The target was a TSP type-1 domain from mouse thrombospondin type-1 domain-containing protein 7B.

Target sequence: SYRWKPQKWSSCILVPESIRQGRTGTSEACGKGLQTRAVSCISDDNQSAEMTECLKQMNGMPPLVQECTIPCR

The starting design was a 90-residue minibinder: DRELEELADYQVAVYARVHGIRGLRFLERYRVRDKNGNLYILNVYYDVVEREYDAMLFSVERRVLNASMSGRDLDELLNIIFDYFPPIPD

The site on the target was largely hydrophobic. It included the stretch from M61 to V65, a strand carrying L34 and T36, and a helix carrying L55 and K56. The binder laid its fourth strand along the first of these, its first helix over the second, and its second helix against the third.

All structures here were computed, and each change in binding reflects how a structure prediction model judged that variant's interface, with nothing measured. Every candidate was made by mutating the best design so far and was compared with it.

## Candidate 1: N66→V/M69→H

N66→V/M69→H changed two residues in the binder's fourth strand, and the predicted effect was strongly positive. N66 had only grazed target residues M61 to L64, whereas valine rested against M61. H69 likewise settled against target M51, which methionine had merely brushed.

Binder Y40 and F85 also closed around target M61, and binder R62 hydrogen-bonded to its backbone, although a backbone bond to target V65 was lost. A more hydrophobic setting for M61 may explain the gain. Both mutations were carried forward.

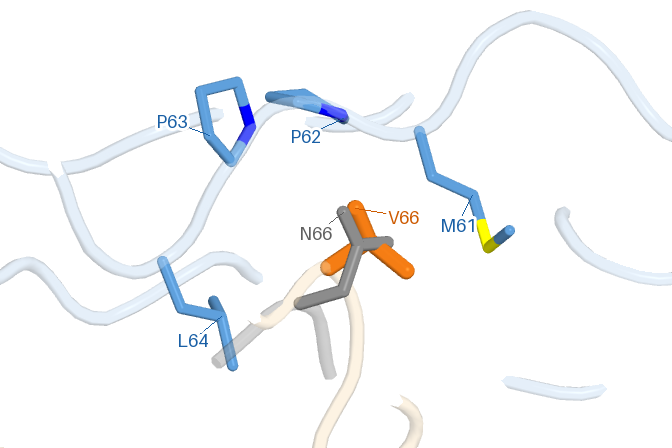
N66→V beside target M61 to L64, with the old side chain gray, the new one orange and target residues blue. In every panel, a dashed line is a polar contact in that particular model; the discussion ignores those that don't recur across predictions.

## Candidate 2: Y40→M/Y84→Q

For Y40→M/Y84→Q, in the second strand and second helix, the predicted effect was negative. M40 still met target M61, while Q84 kept target L55 and K56 but lost M58. The two aromatic rings probably covered these nonpolar surfaces better than flexible side chains did. Neither mutation was kept.

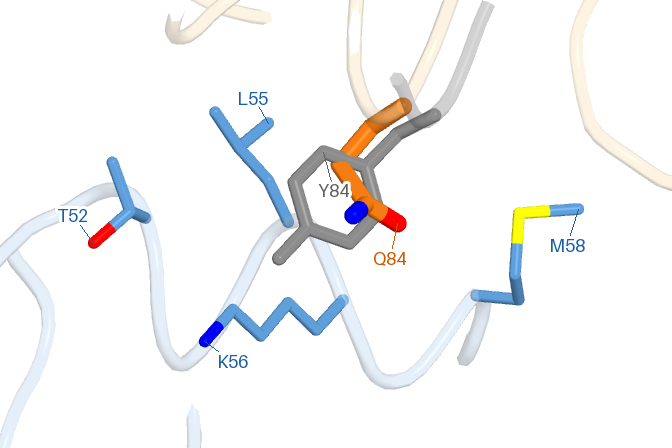
Y84→Q with target T52, L55, K56 and M58.

## Candidate 3: R62→W/L65→F

R62→W/L65→F, in a loop and the fourth strand, had a strongly negative predicted effect. R62 had hydrogen-bonded to the backbone of target M61, and binder L65 had paired with the backbone of target L64 while lying against L64 and V65. The mutant could not be placed reliably, so its contacts offered no explanation. It was dropped.

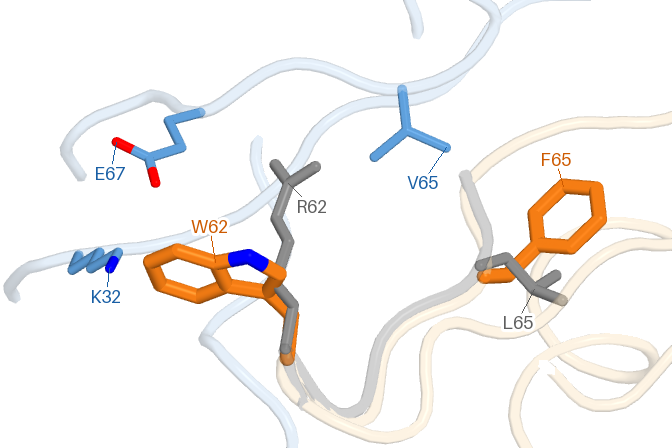
R62→W/L65→F near target K32, V65 and E67, with the old binder laid onto the new pose.

## Candidate 4: R62→E/L65→Q

With R62→E/L65→Q at the same positions, the predicted effect was strongly negative. Glutamate cannot donate a hydrogen bond as arginine does, and the link to target M61 disappeared. Q65 kept the backbone bond to target L64 and still touched V65, but no longer nestled against L64. Binder H19 and H69 lost contacts too. Either mutation could have been responsible, and both were discarded.

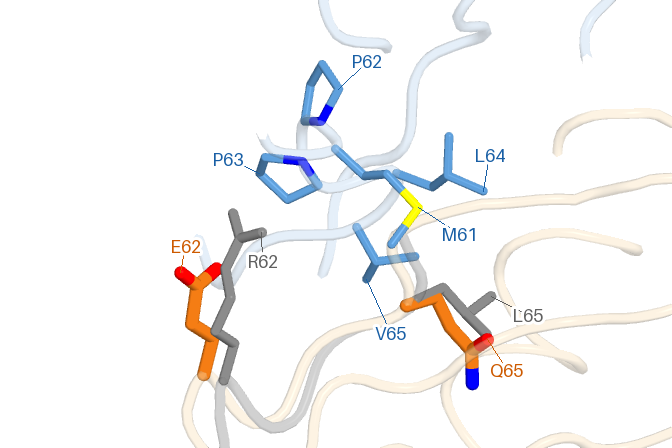
R62→E/L65→Q along target M61 to V65.

## Candidate 5: V18→N/H69→W/Y84→D

V18→N/H69→W/Y84→D altered both helices and the fourth strand, with a negative predicted effect. N18 exchanged contact with target I13 for a hydrogen bond to T36. D84 hydrogen-bonded to target T52 and kept L55, but gave up K56 and M58, while W69 only skimmed target M51. The new hydrogen bonds apparently did not repay the lost packing, perhaps because polar groups must shed water to form them. The best design so far stood.

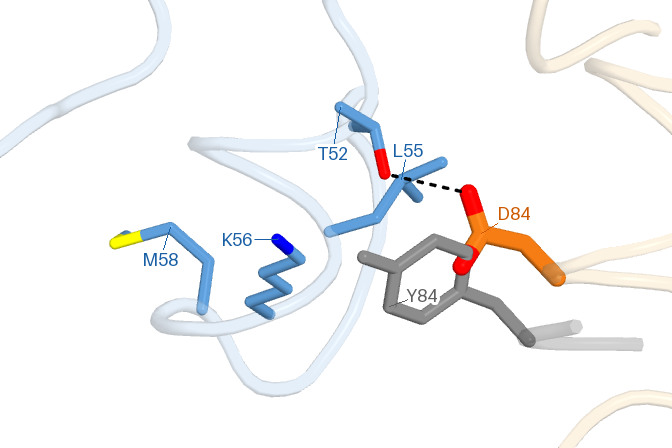
Y84→D with target T52, L55, K56 and M58.

## Candidate 6: D34→I/V66→Y

The predicted effect of D34→I/V66→Y, in the first and fourth strands, was strongly negative. D34 had touched target M58, but isoleucine found no lasting partner. Y66 reached target M61 and P63, yet binder Y40 and R62 both lost their hold on M61. The large ring may have crowded out these neighbours. The pair was set aside.

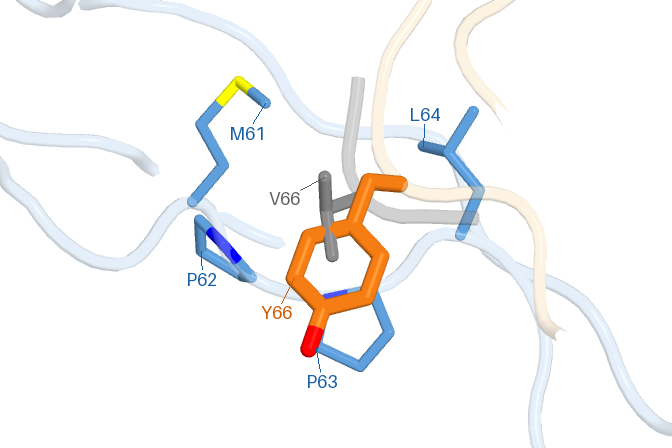
V66→Y beside target M61 to L64.

## Candidate 7: A13→R/V66→T

A13→R/V66→T, in the first helix and fourth strand, produced a large negative predicted effect. Position 13 made no stable target contact before or after. Threonine resembles valine in shape but replaces a methyl with a hydroxyl, and it only brushed target M61.

Binder Y40, R62 and F85 released M61, and the backbone bond to target V65 returned, much as in the starting design with N66. That parallel suggested that position 66 needed to be nonpolar. Neither change was retained.

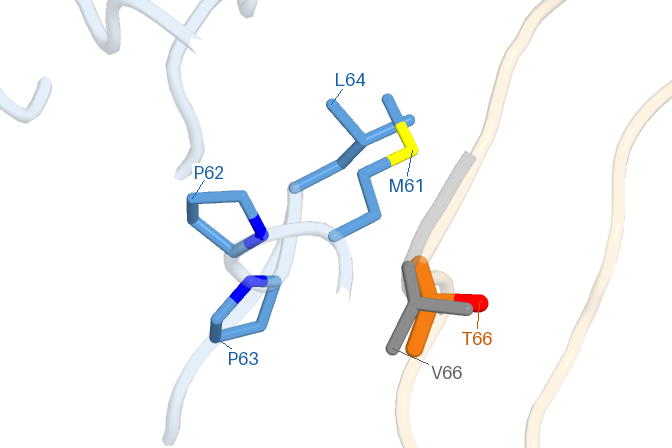
V66→T beside target M61 to L64.

## Candidate 8: R62→Y/L65→Y

R62→Y/L65→Y put tyrosines in the loop and fourth strand, and the predicted effect was strongly negative. The original residues had held the target backbone at M61 and L64; the mutant had no dependable arrangement to inspect. Like candidate 3, it hinted that rings were poorly tolerated at one or both positions, and it was not kept.

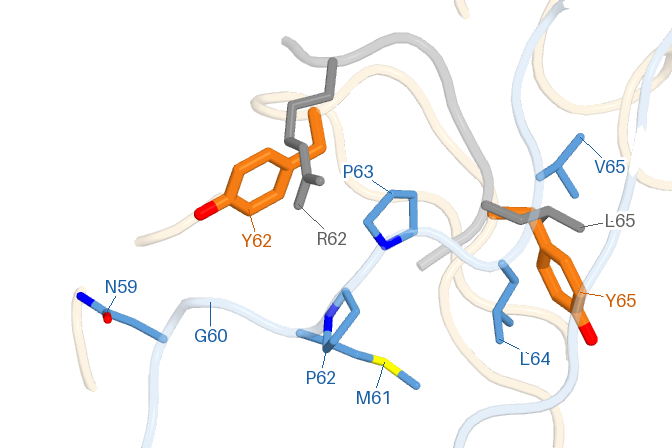
R62→Y/L65→Y along target N59 to V65.

## Candidate 9: Q11→W/L65→Y

For Q11→W/L65→Y, in the first helix and fourth strand, the predicted effect was large and negative. Both original side chains had leaned on target V65, so two bulky replacements may have lacked room, though the modelled complex was too uncertain to show this. The binder kept Q11 and L65.

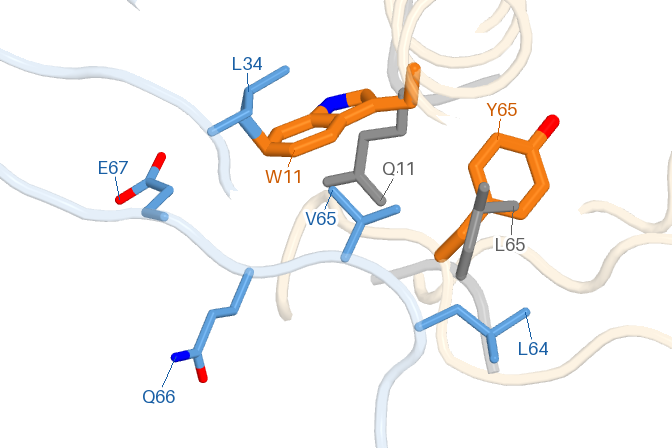
Q11→W/L65→Y near target L34 and L64 to E67.

## Candidate 10: V64→A/V66→T

V64→A/V66→T replaced two valines in the fourth strand, with a strongly negative predicted effect. They had covered target P63 and M61, respectively, and both replacements offered less nonpolar surface. No trustworthy placement emerged, but the result agreed with the earlier threonine at position 66. Both valines stayed.

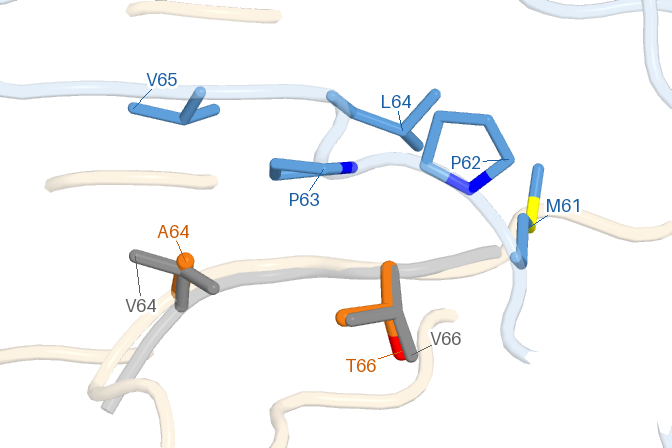
V64→A/V66→T along target M61 to V65.

## Candidate 11: Y15→D/F85→V

Y15→D/F85→V, in the first helix and a loop, had a roughly neutral predicted effect. Position 15 lost its contacts with target T36 and L64, while position 85 left target L55 and M61 and lightly touched I19 and R20. Because the binder sat differently on the target, this did not show that the rings were dispensable in the original arrangement. The candidate was not adopted.

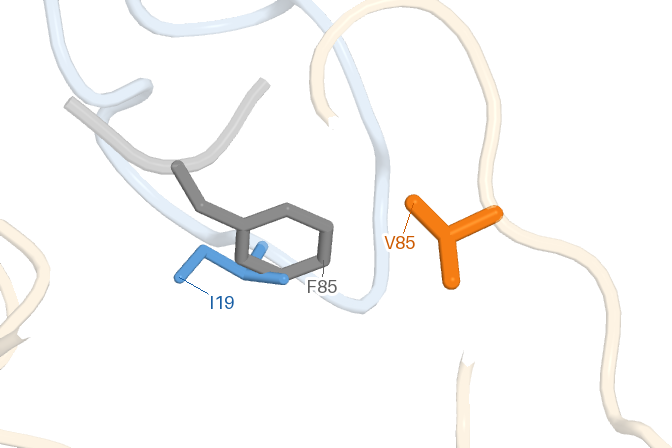
F85→V near target I19, with the old binder laid onto the new pose.

## Candidate 12: Y15→F/M56→F/V64→T

With Y15→F/M56→F/V64→T, in the first helix and the third and fourth strands, the predicted effect was about neutral. F15 kept tyrosine's contacts with target T36 and L64, suggesting that the hydroxyl mattered little. Neither side chain at position 56 engaged the target steadily. T64 traded packing against target P63 for a hydrogen bond to the backbone of V65, possibly an even exchange. The best design so far was unchanged.

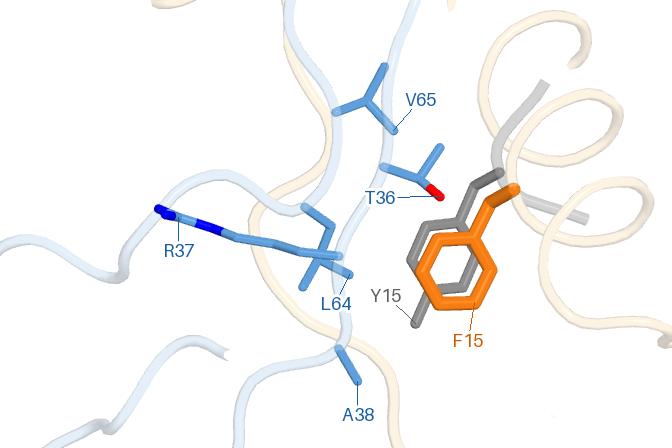
Y15→F with target T36, R37, A38, L64 and V65.

## Candidate 13: S68→K/Y84→F

S68→K/Y84→F, in the fourth strand and second helix, had a positive predicted effect. K68, like serine, only grazed target M51 and L64. F84 kept target L55 and K56 and exchanged M58 for T52. Given the earlier glutamine and aspartate variants, a hydrophobic ring seemed to suit this target helix, although the lysine could also have contributed. Both mutations were carried forward.

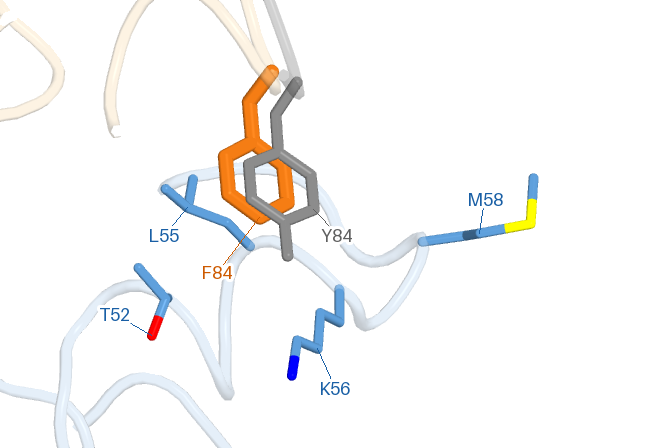
Y84→F with target T52, L55, K56 and M58.

## Candidate 14: E6→R/Y15→F/A67→L

E6→R/Y15→F/A67→L combined two mutations in the first helix with one in the fourth strand, and the predicted effect was positive. Position 6 went from no lasting contact to a faint one with target I19, and F15 preserved the contacts with target T36 and L64.

A67 had scarcely reached the target, whereas leucine fitted against its W4, M51, L55 and M61. Filling that hydrophobic patch was a plausible source of the gain, though it was not tested alone. All three mutations were kept.

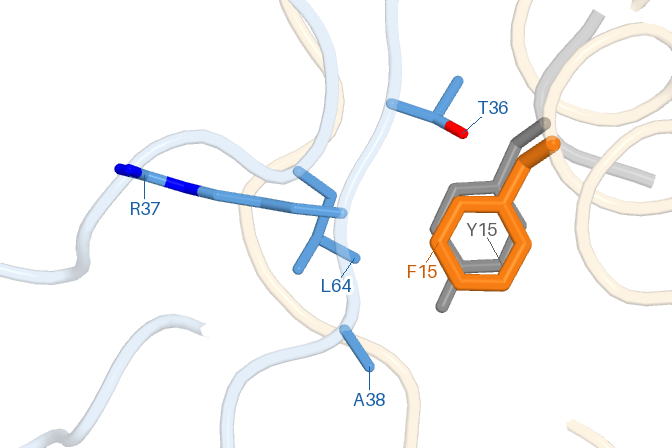
Y15→F with target T36, R37, A38 and L64.

## What the predictions favored

Candidate 14 was the best overall, with predicted binding far better than the start. It carried E6→R/Y15→F/N66→V/A67→L/S68→K/M69→H/Y84→F.

Final sequence: DRELERLADYQVAVFARVHGIRGLRFLERYRVRDKNGNLYILNVYYDVVEREYDAMLFSVERRVLVLKHSGRDLDELLNIIFDFFPPIPD

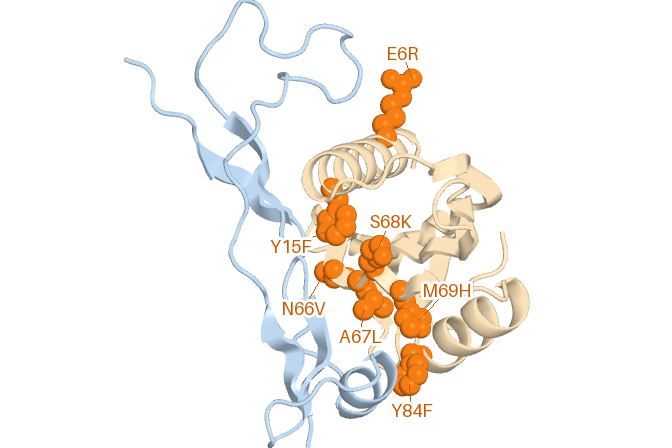
The final complex, with the target pale blue, the binder pale orange and side chains that differ from the start as orange spheres.

The predictions favored a binder that surrounded target M61 with hydrophobic side chains, here Y40, L57, V66, L67 and F85. Binder R62 and L65 added hydrogen bonds to the target backbone at M61 and L64. On one flank, binder Y10, V14 and F15 covered the area around target L34 and T36, with binder H19 hydrogen-bonded to T36. On the other, binder H69 and F84 met the target helix.

Since mutations always came in groups, the preferences at single positions remained inferences. They pointed to a compact nonpolar residue at binder position 66, leucine-sized aliphatic residues at 65 and 67, a hydrogen-bond donor such as arginine at 62, phenylalanine at 84, and either phenylalanine or tyrosine at 15. They argued against polar or bulky residues at 66, against replacing R62 and L65 together, and against trading the ring at 84 for a smaller polar side chain, even one that made a new hydrogen bond.